Designing an antibody against holo-[acyl-carrier-protein] synthase

How does an antibody grip a surface where charged and oily side chains lie side by side? On holo-[acyl-carrier-protein] synthase, this largely helical site mixes arginines and glutamates with aromatic rings, so a binder must accommodate both. All structures and affinity changes here come from computation, not experiment.

Target: MKVIGIGIDVVEVDRIKSSVEEFSERFLNRVFTKSEQEYCHKQKMPELHLAARFAAKEAVAKAFGTGIGTELGWLDMEILRKESGEPEVQLRGDAKEYARQRRVKQIMVSLTHAKQYAAANAVILGT

Starting antibody Fv: VH: EVQLQQSGPELVKPGASVKISCKASGYTFTKSTMNWVKQSPEKSLEWIGEMFIKLLVTTYNQNFKAKATLTVDQSSSTAYMQLKSLTSEDSAVYYCARDTNLDVSDDVFRLDVWGTGTTVTVSS VL: DIQMTQSPASLSASVGATVTITCRTSENVGNNLAWYQQRQGKSPQLLVYAASILADGVPSRFSGSGSGTQYSLKINSLQSEDVARYYCQHDSPNTVTFGGGTQLEIK

This is the structural model for those sequences.
């Protein structure tokens, strides 16, 4: 088991908030799964949790070294919560196949937010 | 006046890459998305992808995600599309087109301003 | 995938006539439907969005209607400058799709 890559991302919460205000459901539906949207909108300040997931998806893509696009789409990544409350990344579609081709065994993420910023990191482990 | 000015015609060889520019003026560039559309010689229109400018969020038509790369330079209000591994099937007119929600209540996609178009011809 | 069928593929009508172009979808698209006009040698221009709302500067002889799976663009009092190719378009979370187009000619 070896580290395939590491990624980090920081995003300004106000940029997420303004994109939601300007494009509403269209922005949300292009970036976040329905489950992610439902979870975040149950929180007191949904924009903090949306920003954290945005940063998490960016961090995962950076850890792969590809960015979000051809191999990893926004909706091919889902940031879930385990029963313990720990964050978990689920890959779907083309992203899941790409991870298999890269011999990925585990993707680990951590998320945090403050008033102005959200951040995430990702570590990809494989063979 | 809102305008999208595209770079001029391109004549390129198979296997090469091309980068098309789209310079925006007359509006707040970051409050928009920039879309790219291919028009074939048969006049069909295909959406290539969209860039949400503020966050640099890209979404691609599945058929183009291996072909096209969308970027922007916010400081110059210019959007770019790079097409790679060109074949004769990529010969077309390419348009940039913006979506902007000037009315926050309607959340309805519309391409209200289109660029001048860029003809790409892939030759042997 | 939402399929779009635009009809007719071409039509010819006299100045002053009323013409109707239709766009059918395989699924309900609500008001996520727009219409574009492309005159020969020009870029497309927005005519109608949200199924029925005229874009700024579009003559009132154009109108959009429809809901669910069937939508129409109507041109009353056809003018010679209305010779163009017309497209419907819808969007969904993952894609934007155009109709096949309708070529409108005079006479």
């Amino acid at each position: 088991m070896k580290v395939i890559g590491i990624g980090i991302d920081v995003v300004e919460v106000d940029r997420i908030k303004s994109s939601v205000e300007e494009f509403s459901e269209r922005f949300l539906n292009r970036v976040f799964t329905k489950s992610e949207q439902e979870y975040c909108h149950k929180q007191k300040m949904p924009e903090l949790h949306l920003a954290a997931r945005f940063a998490a998806k960016e961090a995962v893509a950076k850890a792969f070294g590809t960015g979000i696009g051809t191999e990893l789409g926004w909706l091919d990544m889902e940031i879930l919560r385990k029963e313990s409350g720990e964050p978990e990344v689920q890959l779907r579609g083309d992203a899941k196949e790409y991870a298999r081709q890269r011999r990925v065994k585990q993707i680990m993420v951590s998320l945090t937010h403050a008033k102005q910023y959200a951040a995430a990191n990702a570590v990809i482990l494989g063979t | 006046e809102v305008q999208l000015q595209q770079s001029g015609p391109e004549l390129v060889k198979p296997g090469a890459s091309v980068k098309i520019s789209c310079k925006a003026s007359g509006y707040t560039f970051t409050k928009s998305t920039m879309n790219w559309v291919k028009q074939s010689p048969e006049k069909s229109l295909e959406w290539i992808g969209e860039m949400f400018i503020k966050l640099l969020v890209t979404t691609y038509n599945q058929n183009f995600k291996a072909k096209a790369t969308l970027t922007v330079d916010q400081s110059s209000s210019t959007a770019y599309m790079q097409l790679k591994s060109l074949t004769s099937e990529d010969s077309a007119v390419y348009y940039c087109a913006r979506d902007t929600n000037l009315d926050v209540s309607d959340d309805v996609f519309r391409l209200d301003v289109w660029g001048t178009g860029t003809t790409v011809t892939v030759s042997s | 995938d939402i399929q779009m069928t635009q009809s007719p593929a071409s039509l010819s009508a006299s100045v002053g006539a009323t013409v109707t172009i239709t766009c059918r979808t395989s699924e309900n698209v609500g008001n996520n439907l727009a219409w574009y006009q492309q005159r020969q040698g020009k870029s497309p221009q927005l005519l109608v969005y949200a199924a029925s709302i005229l874009a700024d500067g579009v003559p009132s002889r154009f109108s959009g209607s429809g809901s669910g799976t069937q939508y129409s663009l109507k041109i009353n009092s056809l003018q010679s400058e209305d010779v163009a190719r017309y497209y419907c378009q819808h969007d969904s979370p993952n894609t934007v799709t155009f109709g096949g187009g309708t070529q409108l000619e005079i006479k």

Numbering is sequential along each chain. Antibody residues are marked HC (heavy chain) or LC (light chain); unmarked residues are the target's. Each variant is compared with the parent, the best design so far.

1. What does HC K54R + LC N94S do? HC K54, in CDR-H2, hydrogen-bonds to R15 and S18 and forms a salt bridge with E22; LC N94 grazes R30 and L75. Predicted affinity hardly moves, and the parent stays. Arginine keeps the salt bridge and the backbone bond to R15, suggesting that either positive side chain can serve.

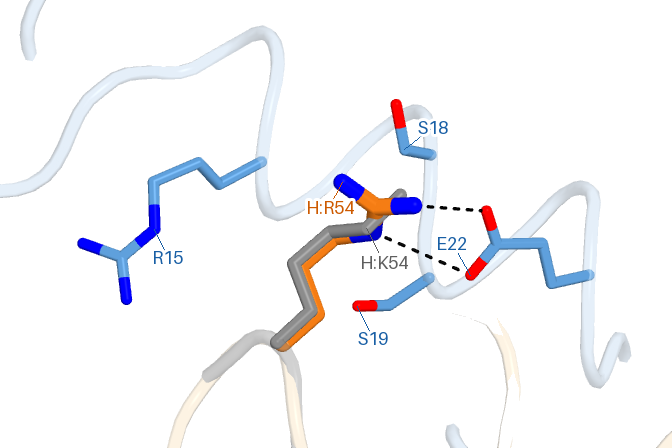
HC K54R (old side chain gray, new orange) beside target R15, S18, S19 and E22 (blue). These views use one predicted model apiece and draw its polar contacts as dashes; a bond that most other predictions lack is treated as absent in the text.

2. How does HC D99Q + F109Y fare in CDR-H3? HC D99 forms a salt bridge with R26, and HC F109 rests against the same arginine. The pair is expected to enhance affinity and becomes the parent. Tyrosine preserves the packing, glutamine only brushes F23 and R26, and HC K31 now meets E22. That salt bridge appears dispensable, though neither substitution can be credited alone.

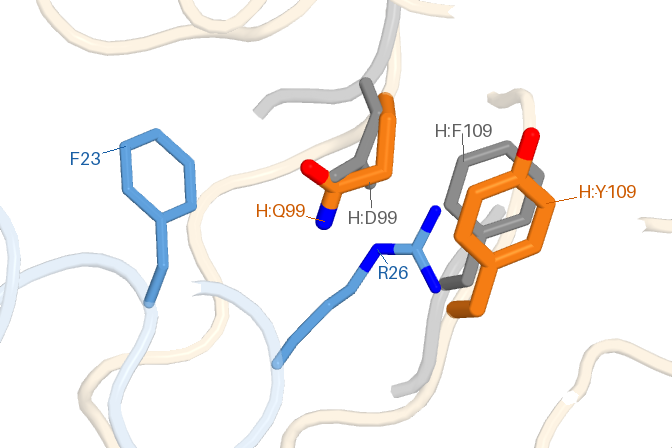
HC D99Q + F109Y with target F23 and R26.

3. What follows from HC L102D + Y109R? HC L102 has no lasting target contact, while HC Y109 lies against R26. Predicted affinity falls sharply. The aspartate scarcely reaches R26, and the new arginine sits near R26 and R30, where like charges probably repel.

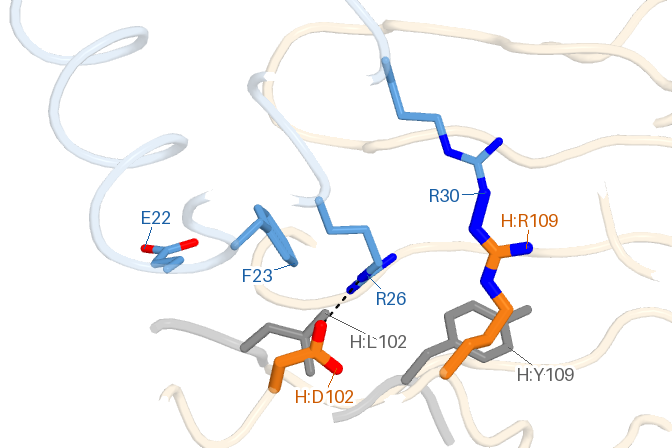
HC L102D + Y109R with target E22, F23, R26 and R30.

4. What about HC K54Q + LC N94D? HC K54 touches R15 and S18 and pairs with E22; LC N94 lightly touches R30 and L75. This variant is expected to reduce affinity. Glutamine holds only a backbone hydrogen bond to R15, and the aspartate finds no steady partner. Losing the E22 salt bridge is a plausible cause.

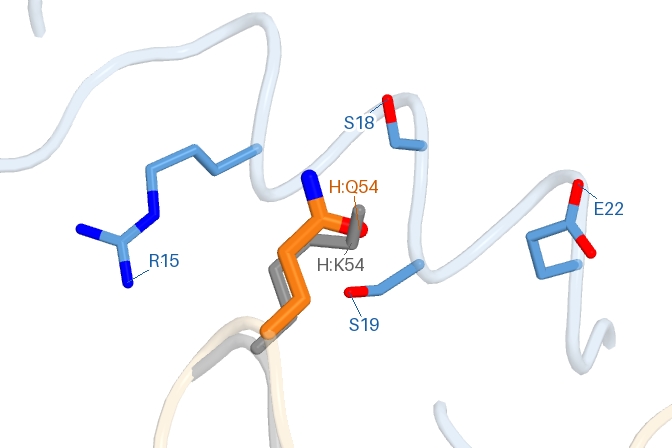
HC K54Q with target R15, S18, S19 and E22.

5. Does HC N101V + LC V96T matter? HC N101 skims E22 and F23, and LC V96 skims R30. Affinity is expected to stay about level, so the parent remains. Valine settles against E22 and LC N94 gains a backbone bond to R30, but HC E50 loses its R30 salt bridge and HC K31 leaves E22. Gains and losses may cancel.

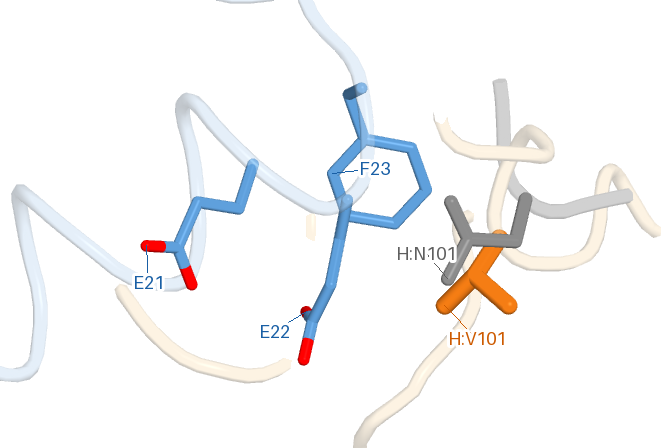
HC N101V with target E21, E22 and F23.

6. What happens with HC K31S + K54R? Both lysines meet E22, HC K31 by packing from CDR-H1 and HC K54 through its salt bridge. No clear affinity change is predicted, and neither substitution is kept. Serine hydrogen-bonds to E22 while arginine maintains the bridge, so the glutamate seems comparably served.

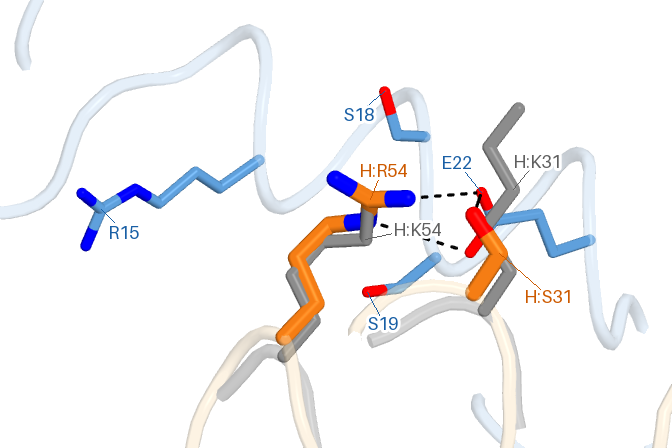
HC K31S + K54R with target R15, S18, S19 and E22.

7. How does the site respond to HC T33I + L55F? HC T33 contacts F23, and HC L55 nestles among R15, I16, F27 and F54. A large loss of affinity is predicted. The complex cannot be modelled with confidence, so the new contacts are unknown. Both replacements are bulkier, and either might crowd a close fit.

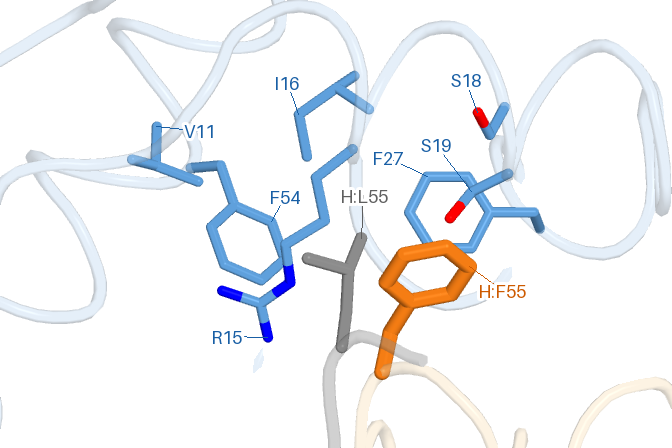
HC L55F with target V11, R15, I16, S18, S19, F27 and F54.

8. Where does HC T100R + N101Q lead? Both CDR-H3 residues graze F23, and HC N101 also grazes E22. The substitutions are expected to reduce affinity. Arginine remains marginal to F23, glutamine leans on E22, and HC K54 stops packing against R15. These small shifts offer no clear explanation.

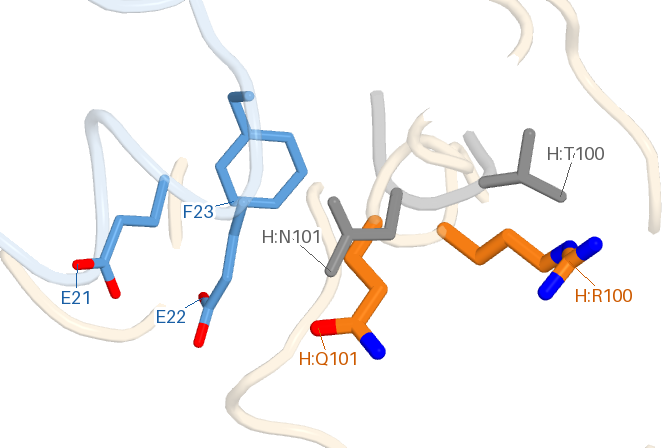
HC T100R + N101Q with target E21, E22 and F23.

9. What is the effect of HC F52M + K54Q? HC F52 sits among F23, R26, F27 and R30, while HC K54 engages R15, S18 and E22. Modelled affinity drops steeply. Methionine misses F23, as HC T33 now does, and glutamine again lacks the E22 bridge. The drop exceeds that of variant 4, which also carries HC K54Q, suggesting that the ring matters.

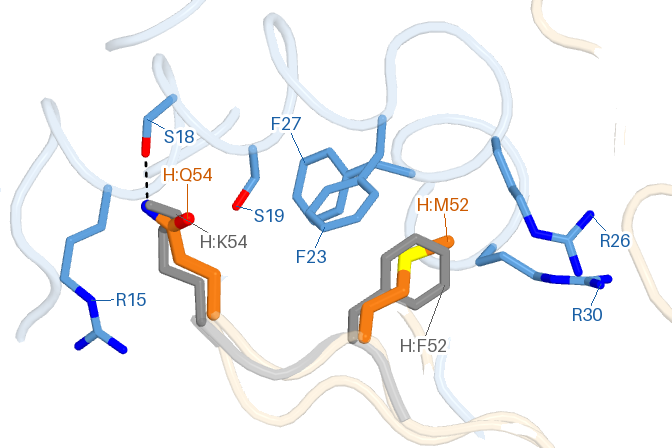
HC F52M + K54Q with target R15, S18, S19, F23, R26, F27 and R30.

10. How does HC K54R + Q99L compare? HC K54 contacts R15, S18 and E22; HC Q99 only just reaches F23 and R26. Expected to enhance affinity, this variant becomes the parent. Arginine retains the bridge, and leucine packs against both F23 and R26, whose long side chain offers nonpolar surface. Since both earlier HC K54R variants made little difference, leucine is the likelier contributor.

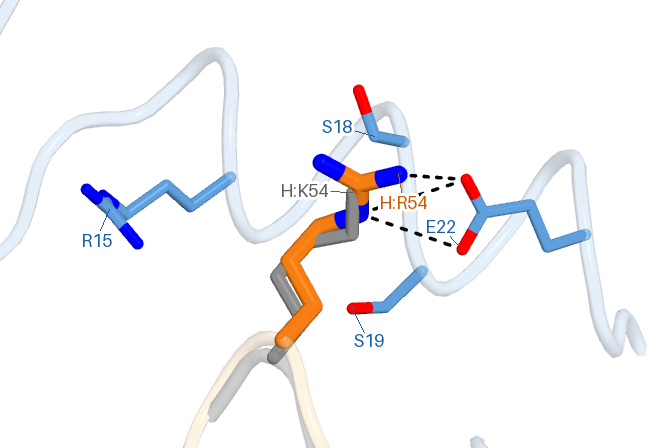
HC K54R with target R15, S18, S19 and E22.

11. What comes of HC V104R + Y109E? HC V104 brushes E21, and HC Y109 lies along R26. The prediction is reduced affinity. Arginine makes no stable contact, glutamate touches R26 without forming a salt bridge, and HC L99 loses F23. An aromatic ring may support this packing better than an opposite charge does.

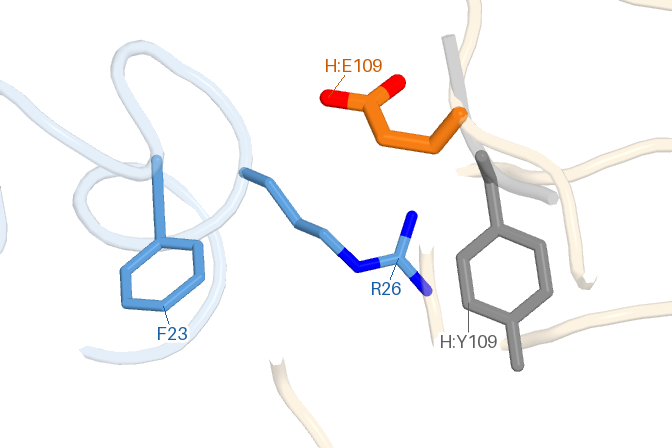
HC Y109E with target F23 and R26.

12. And HC T58I + D107N? HC T58 makes a backbone hydrogen bond to W74, and HC D107 hydrogen-bonds to S24. Together they are expected to enhance affinity, and both are carried forward. Isoleucine merely grazes W74, but asparagine bonds to both S24 and E25. A neutral amide can donate hydrogen bonds and probably suits the acidic E25 better, although its effect is not isolated.

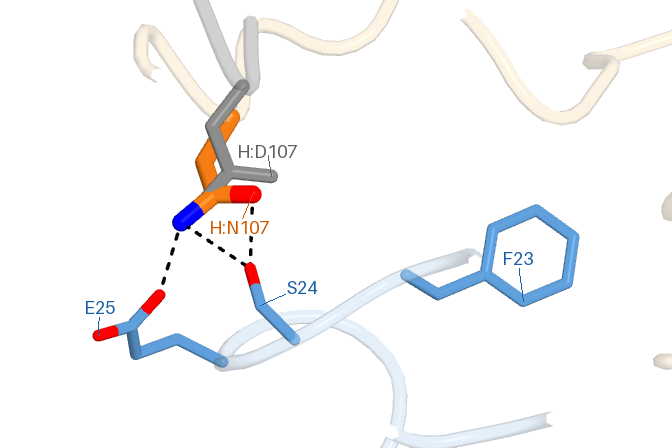
HC D107N with target F23, S24 and E25.

13. What does HC L99K + N107Y bring? HC L99 packs against F23 and R26; HC N107 bonds to S24 and E25. This pair is expected to reduce affinity greatly. Lysine gives up F23 and brings positive charge near R26 and R30, while tyrosine has no steady contact. Repulsion and lost hydrogen bonds probably both contribute.

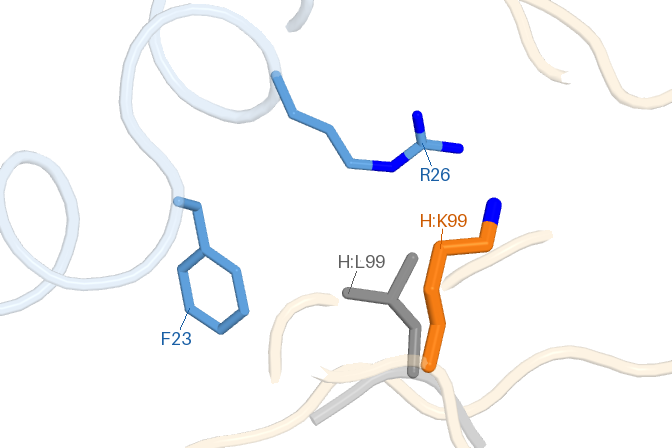
HC L99K with target F23 and R26.

14. How does HC S32V + R54K turn out? HC S32 lightly touches F23, and HC R54 contacts R15, S18 and E22. Predicted affinity declines. Lysine keeps the salt bridge and valine remains peripheral, but HC K31 loses E22 and HC L99 loses F23. Lysine and arginine looked interchangeable earlier, so valine may be disturbing its neighbors, though this is uncertain.

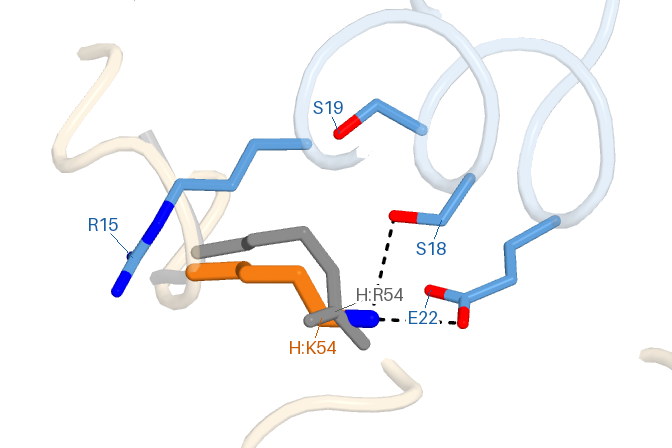
HC R54K with target R15, S18, S19 and E22.

The best design is variant 12, carrying HC K54R + T58I + D99L + D107N + F109Y. Its interface is modelled confidently, and its expected affinity is far above that of the starting antibody.

Final Fv: VH: EVQLQQSGPELVKPGASVKISCKASGYTFTKSTMNWVKQSPEKSLEWIGEMFIRLLVITYNQNFKAKATLTVDQSSSTAYMQLKSLTSEDSAVYYCARLTNLDVSDNVYRLDVWGTGTTVTVSS VL: DIQMTQSPASLSASVGATVTITCRTSENVGNNLAWYQQRQGKSPQLLVYAASILADGVPSRFSGSGSGTQYSLKINSLQSEDVARYYCQHDSPNTVTFGGGTQLEIK

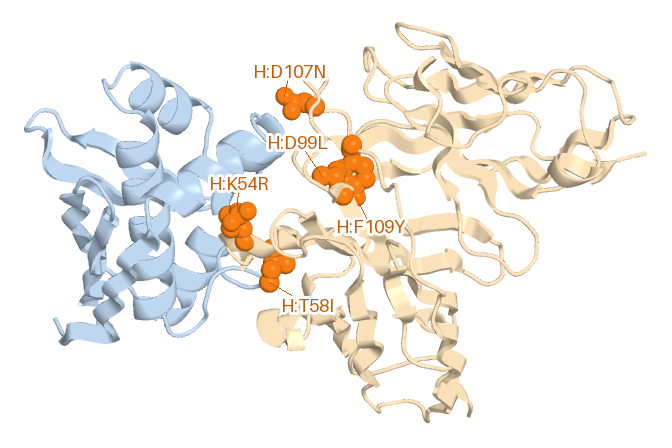
The final complex, with the target pale blue, the antibody pale orange and side chains that differ from the start as orange spheres.

For this target, the predictions favor a nonpolar core: aromatic HC F52 among F23, R26, F27 and R30, aliphatic HC L55 against I16, F27 and F54, and HC L99 and Y109 against R26, with the leucine also reaching F23. Around it they favor a positive side chain at HC 54 for E22 and a neutral amide at HC 107 for S24 and E25. The final model also retains HC V57 against V31, F54 and W74, and salt bridges from HC E50 and LC D91 to R26 and R30, though these residues were never varied.

The predictions argue against positive charge at HC 99 or 109, removing the charge at HC 54 or the ring at HC 52, and enlarging HC 33 and 55 together. Nor do they favor an acid at every position near R26: at HC 99 and 109, the better designs offer it packing surface instead.